The binder covers a stretch of β-strands on the preprotein translocase subunit SecB from Alphaproteobacteria, along with neighboring loop and helix residues. This surface mixes polar, charged and nonpolar side chains.

Target sequence: MAKAARPSSKESYNQAVKEAKLLDIRLTESNWEFDLSKLREIDQLQKFTNQSILDAPHFSPENGRLFGKVVCNLLITPNPATDEPDVEAQTETSQAAVDCEATYIVAFDVPKTFTSDEAIKFFESTAKFAVWPYFRSHVANLAAQSRLELPPLPLTTLLQRIRGDTD

The starting design, a 69-residue minibinder: DERKEEIIAEIKEAVKNKNFKEARALIDQLSVDEDDYDELFQALRKVFKKGKGRRQYVELLKLLQEKLN

Co-folded model of the target and the binder:
Amino acid sequence: MAKAARPSSKESYNQAVKEAKLLDIRLTESNWEFDLSKLREIDQLQKFTNQSILDAPHFSPENGRLFGKVVCNLLITPNPATDEPDVEAQTETSQAAVDCEATYIVAFDVPKTFTSDEAIKFFESTAKFAVWPYFRSHVANLAAQSRLELPPLPLTTLLQRIRGDTD
Amino acid sequence: DERKEEIIAEIKEAVKNKNFKEARALIDQLSVDEDDYDELFQALRKVFKKGKGRRQYVELLKLLQEKLN
């Protein structure tokens, strides 16, 4: 059966997003490190988060399969005092109080009519969003197993750049 | 714009060559959006594979976070 001509690309994309299905989120790599001695400086801690897409996601238009990798990072460091000496030996030493990195494979079922550009756009926004709760749970579980007695880290603010309005 | 992408490429090259003084100076010139932040974060991570909390890495991440808007 011949396919009708596509409507506007925005309308087609929005309709296709509603039809997409998340098939799988799978943790493939994880690294968790903490240094209890640096956690004692709680009121000077800084937090960094990141999600990145490794390599272009793979799209198979034959069957509508779309998959790729998302890497999530959490780095918590003491804030260096402005009067600390700048010594070369300290450039080799980890500053991390907490350093976590996790890699996930994410798979979707998407419309076969996606172009490669549409598949990449969908993956970059949707895969990061889908993975984030898994990463938050992963971090919470590791923190519990490490018996961290710090006030709860504000995991809801790990995506501050996405929200844009938190001081 | 084309100048922004040129600066980002220069930052990535400076980071690869471990020229952190140049990388810092180039980042100071930028207004960084979320995609730029993620791209540069990843470039920094690749250079600082072991010991991701190293001082130079943390200092550049601090600057990137300050520039993020």

All structures and outcomes here come from computational prediction, with nothing measured in an experiment. Each variant carries mutations in the binder and is compared with the reference, the best design so far, which at first is the starting design.

Problem: What does E34D, a shorter acid in helix 3, do?

Solution: It is computed to be neutral and is not kept. E34 lies against target R161 and I162 and hydrogen-bonds to the latter's backbone. Aspartate keeps no steady contact, suggesting these interactions are dispensable.

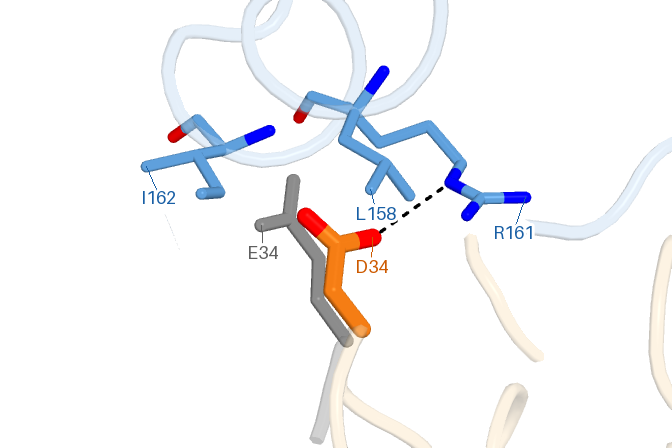
E34D beside target L158, R161 and I162, with the old side chain gray, the new one orange and target residues blue. Only one of the repeated predictions is pictured each time, with dashes for its possible hydrogen bonds; the text follows the consensus of the predictions, so the two can differ.

Problem: How does the loop mutation G53N fare?

Solution: Predicted binding is about the same, and the reference stays. Glycine only grazes target T93 and Q95, and asparagine finds no lasting partner, although the binder shifts.

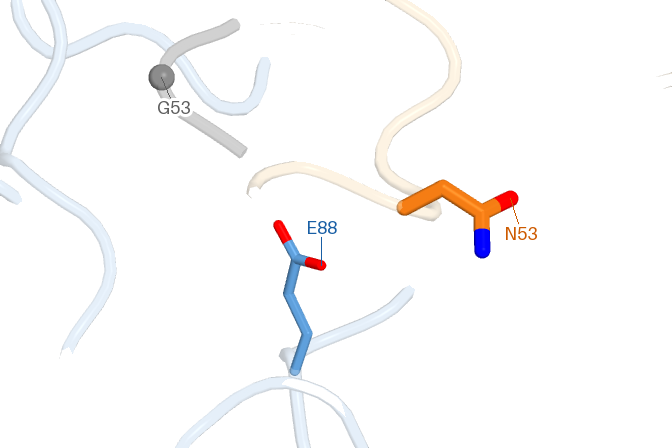
G53N near target E88, with the old binder overlaid on the new pose.

Problem: What follows from R45K/L61K, in helices 3 and 4?

Solution: The variant ties in silico and is set aside. K45 retains arginine's salt bridge to target E101 and adds target E29 and L54. Position 61 leaves target F48 for salt bridges to target D99 and E101 and contacts with target N73 and L75. The binder shifts, and its F41 loses target N50 and N73, so new charge pairs may simply offset lost packing.

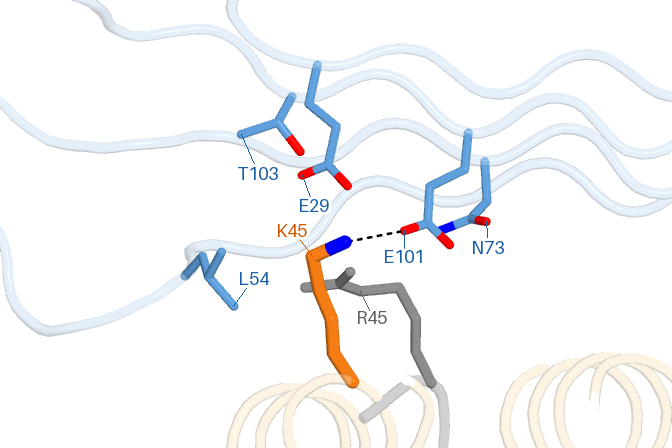
R45K with target E29, L54, N73, E101 and T103.

Problem: Does L68V, near the end of helix 4, matter?

Solution: Little change in affinity is expected, so leucine stays. It rests on target R161, which the shorter valine scarcely reaches. The shifted binder gains packing on target N50, P80 and Q95 but loses a hydrogen bond to target S52.

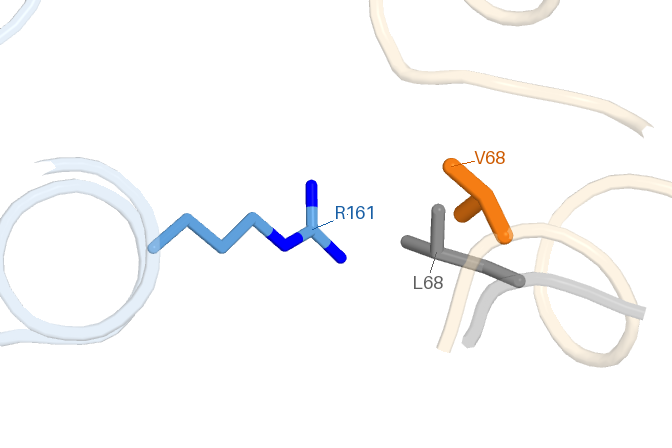
L68V beside target R161.

Problem: What happens with D38S/Q42M, both in helix 3?

Solution: The pair is predicted to strengthen binding greatly and becomes the reference. S38 gives up aspartate's salt bridges to target K128 and R161, keeps a hydrogen bond to target N50 and adds one to the backbone of target Q51. M42 trades glutamine's hydrogen bond to target S52 for glancing contacts. Binder Y37, F48 and V58 gain packing on target N50, Q95 and P80, respectively. A small hydroxyl side chain may let the helix settle against the strand, but neither mutation can be credited alone.

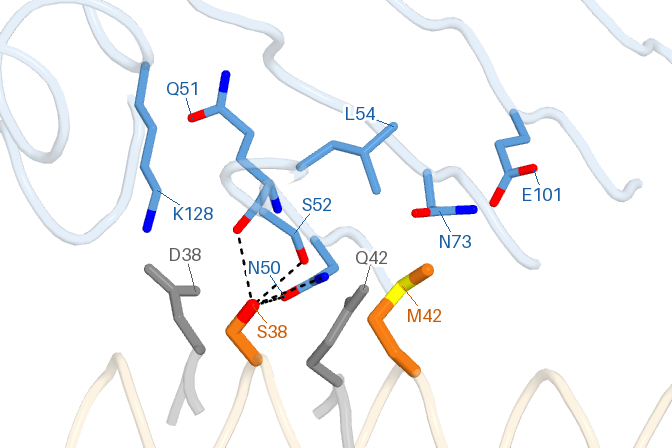
D38S/Q42M with target N50, Q51, S52, L54, N73, E101 and K128.

Problem: How does Q65R, in helix 4, compare?

Solution: It matches the reference in silico and is not adopted. Arginine preserves the contacts with target F48 and the backbone of target K47, adding a hydrogen bond to target Q46. Packing lost elsewhere, on target T77 and F48, may cancel the gain.

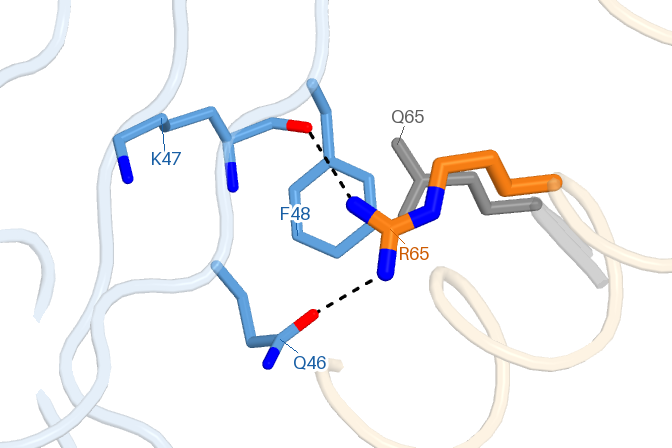
Q65R with target Q46, K47 and F48.

Problem: What about F41E/R54Y, in helix 3 and the following loop?

Solution: The pair is predicted to destabilize the complex severely and is dropped. F41 lies against target N50 and N73, whereas R54 only brushes target T93 and S94. The variant cannot be placed reliably, so its contacts are unknown. Replacing an interface ring with a charge that prefers water is the likelier cause, though it is not isolated.

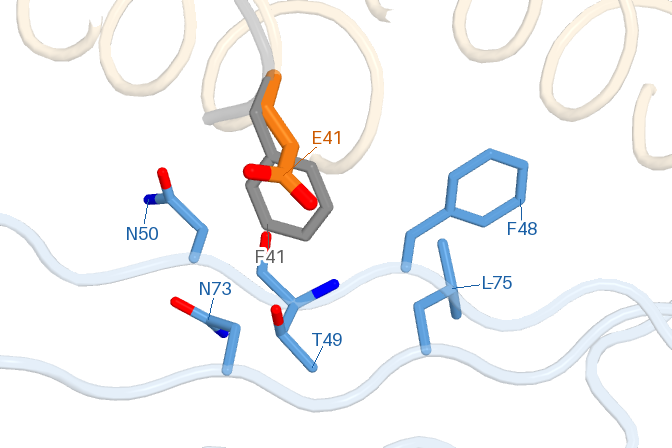
F41E overlaid on the earlier pose, with target F48, T49, N50, N73 and L75.

Problem: And R54Q alone?

Solution: The computed effect is negligible, and arginine stays. A faint contact with target Q95 replaces those with target T93 and S94, while binder Q65 loses its backbone hydrogen bond. R54 thus seems dispensable, which adds to the suspicion of F41E.

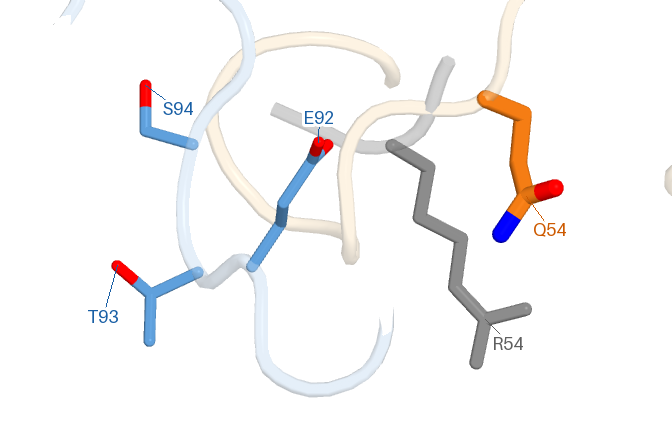
R54Q near target E92, T93 and S94.

Problem: What does M42Y, a ring in helix 3, bring?

Solution: It underperforms by a wide margin in silico, so methionine remains. M42 lightly touches target N50, S52, N73 and E101, while tyrosine leans on target L54. The binder shifts, and although its Y57 reaches target L75, its F48 loses target L75, T77 and Q95. The rigid ring may lever the helix out of place.

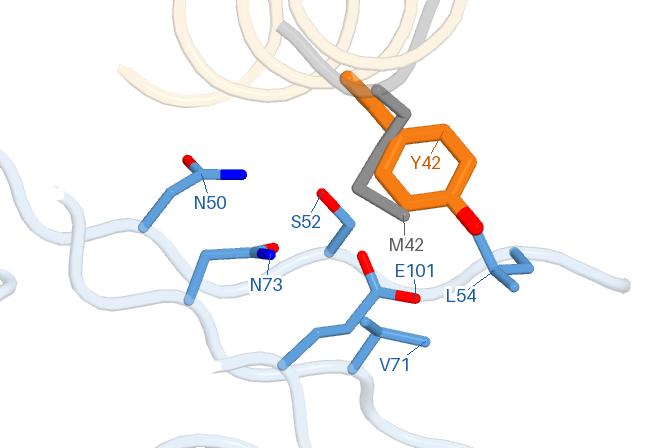
M42Y with target N50, S52, L54, V71, N73 and E101.

Problem: How does E34I/V58L, in helices 3 and 4, fare?

Solution: It is expected to reduce affinity and is not kept. E34 has no steady contact in this reference, and isoleucine gains target L158, L159 and I162. However, V58 sits against target F48, T77 and P80, of which leucine keeps only T77, and binder F48 loses target T77. Poorer fit on the strands may outweigh the new hydrophobic patch.

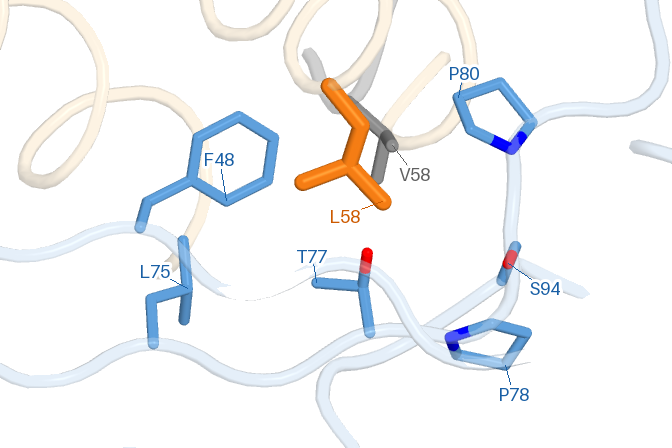
V58L with target F48, L75, T77, P78, P80 and S94.

Problem: What results from Y37L/Q56V, in the same two helices?

Solution: It is computed to be highly unfavorable, and the reference stands. No dependable pose emerges. Y37 hydrogen-bonds to the backbone of target T49 and lies on target N50, while Q56 has no regular partner. Losing tyrosine's ring and hydroxyl is a plausible cause, though valine could also disturb helix 4.

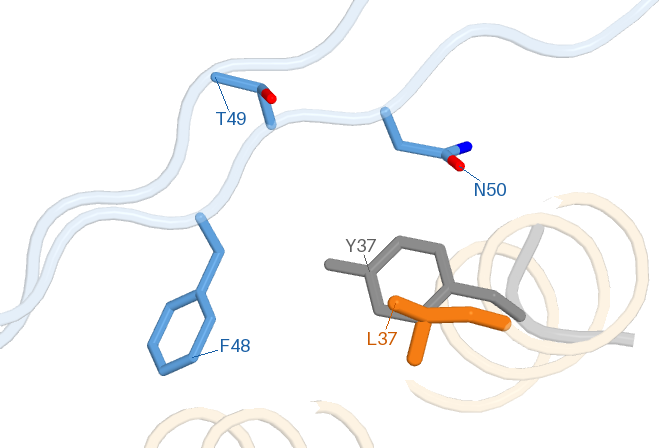
Y37L overlaid on the earlier pose, with target F48, T49 and N50.

Problem: Does K52E, a charge reversal in the loop, make a difference?

Solution: Predicted binding hardly moves, and lysine stays. It rests against target T93, while glutamate skims target T93 and S94. Neither forms a salt bridge to the target, which may explain the indifference.

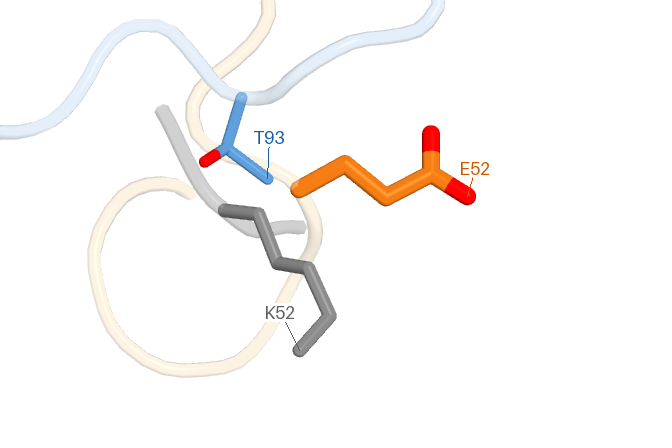
K52E near target T93, with the old binder overlaid on the new pose.

Problem: What does Y37M/F48W do in helix 3?

Solution: It is predicted to weaken binding sharply and is discarded. Methionine loses the hydrogen bond to target T49 and scarcely meets target N50. Tryptophan keeps target L75, T77 and A96 but loses target S94 and Q95, and binder Q65 loses its bond to target K47. Suspicion again falls on removing Y37, but tryptophan's bulk could contribute.

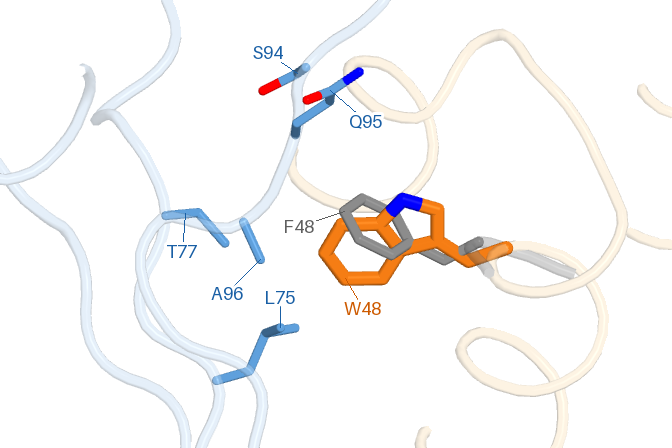
F48W with target L75, T77, S94, Q95 and A96.

Problem: And F48Y alone?

Solution: It outperforms the reference in silico and replaces it. Phenylalanine contacts target L75, T77, S94, Q95 and A96, whereas tyrosine retains only T77 and A96, so the contacts do not explain the gain. Perhaps a hydroxyl suits this partly polar edge.

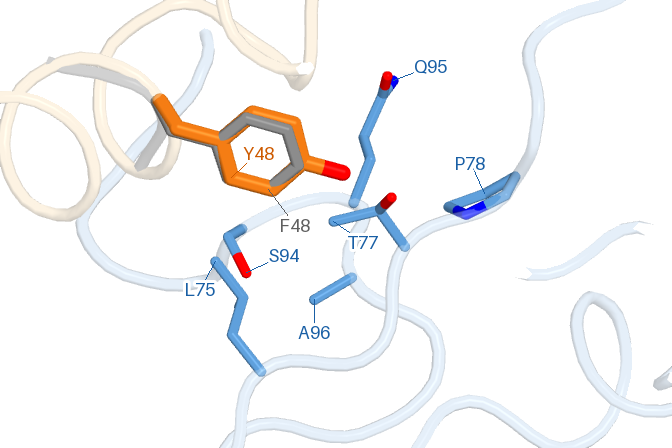
F48Y with target L75, T77, P78, S94, Q95 and A96, with the old binder overlaid on the new pose.

Problem: How does F41Q/Q65H, in helices 3 and 4, compare?

Solution: A large loss of affinity is expected, and the variant, which lacks a reliable pose, is dropped. In the reference, F41 lies against target F48, N50 and N73, and Q65 bonds to the backbone of target K47. Other variants tolerate changing Q65 or losing its bond, so the missing ring is the stronger suspect.

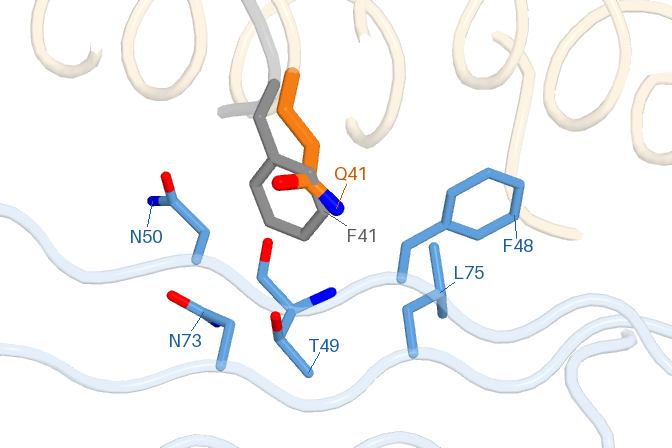
F41Q overlaid on the earlier pose, with target F48, T49, N50, N73 and L75.

Problem: What comes of L68H, near the binder's end?

Solution: It is neutral in silico and is not carried forward. Leucine now just grazes target L158, and histidine just grazes target R161, as befits a peripheral position. New polar contacts elsewhere, with target Q95 and D86, bring no evident benefit.

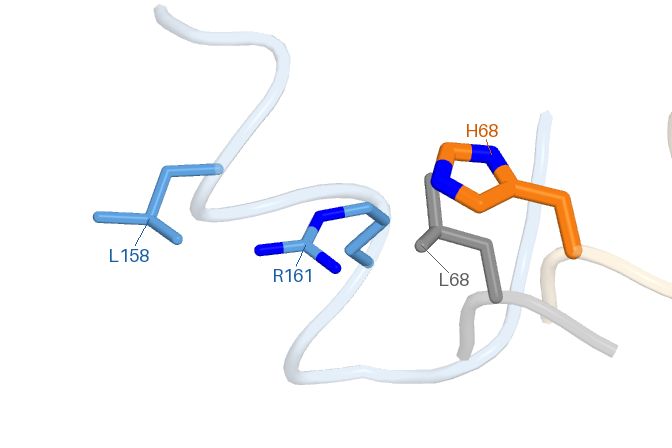
L68H beside target L158 and R161.

Problem: What does E34D do in the present reference?

Solution: Again predicted binding is essentially unchanged, and glutamate stays. Aspartate loses a salt bridge to target K128 and packing on target I162. Binder Y48 gains hydrogen bonds to the backbone of target S94 and A96, possibly compensating.

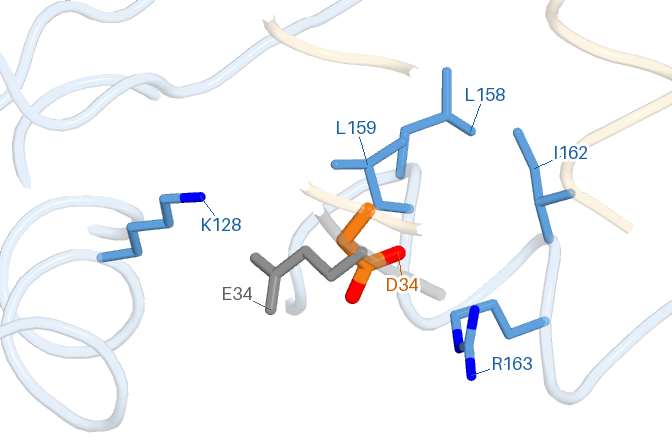
E34D with target K128, L158, L159, I162 and R163.

Problem: What happens with V58T/Q65R, both in helix 4?

Solution: The pair is computed to be unfavorable and is not kept. Threonine touches target Q46 and F48 and replaces valine's packing on target T77 with a hydrogen bond. Arginine keeps the bond to target K47 and adds target Q46 and F48. Since Q65R alone is neutral in an earlier reference, polarity at position 58 is the likelier cost.

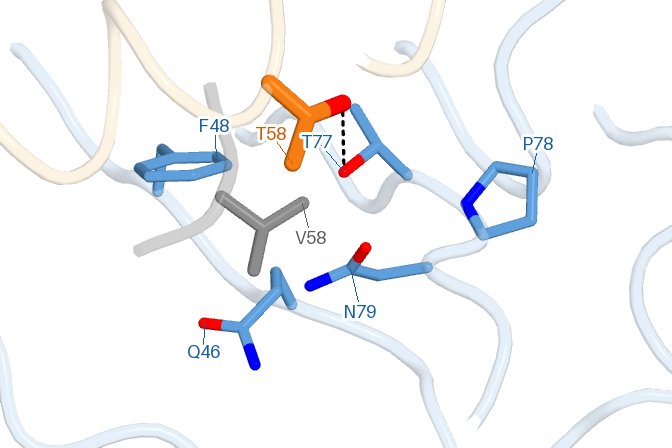
V58T with target Q46, F48, T77, P78 and N79.

Problem: How does R55K, early in helix 4, fare?

Solution: It draws level in silico, leaving the reference in place. Both side chains rest on target P80. Lysine adds a hydrogen bond to the backbone of target T82, and binder F41 gains target L75, without apparent benefit.

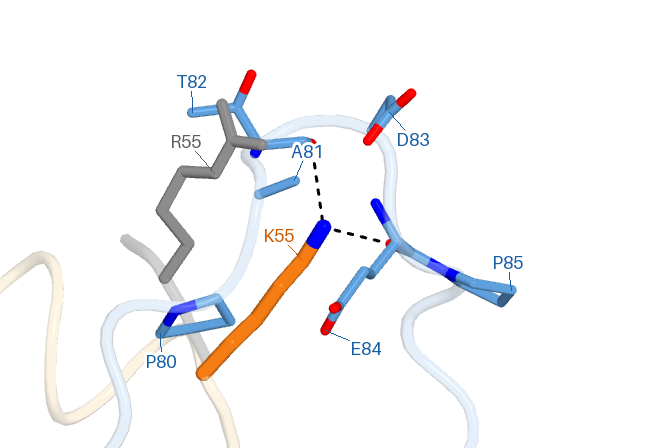
R55K with target P80, A81, T82, D83, E84 and P85.

The best design overall is D38S/Q42M/F48Y, which far outperforms the start in silico and has a confidently predicted interface.

Final sequence: DERKEEIIAEIKEAVKNKNFKEARALIDQLSVDEDDYSELFMALRKVYKKGKGRRQYVELLKLLQEKLN

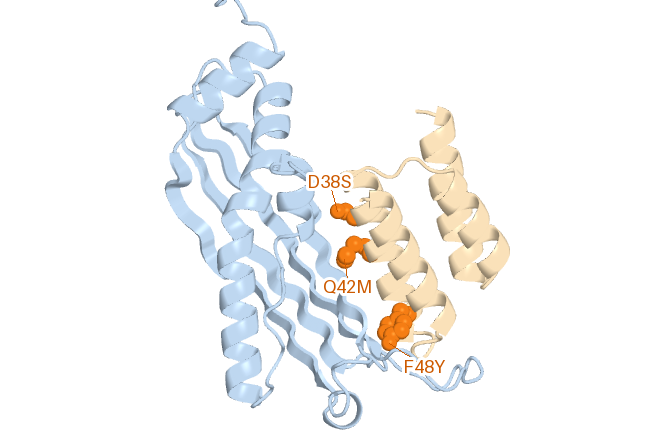
The final complex, with the target pale blue, the binder pale orange and the side chains of D38S/Q42M/F48Y as orange spheres.

The predictions favor a binder that lays helices 3 and 4 across the target's strands. On helix 3, they favor tyrosine at 37 for the backbone of target T49, phenylalanine at 41 against target F48, N50 and N73, and tyrosine at 48 beside target T77 and A96. Small, polar S38 and flexible M42 are favored as a pair, while basic R45 and K49 meet the acidic patch of target D99 and E101. On helix 4, compact, nonpolar V58 joins L61 and K62 around target F48. The preferences at 37, 41 and 58 are inferred from paired mutations.

The predictions disfavor tyrosine at 42 and variants that remove the rings at 37 or 41 or make 58 larger or polar. The changes tried in the loop and at 68 offer little, and extra hydrogen bonds or salt bridges do not by themselves improve predicted binding.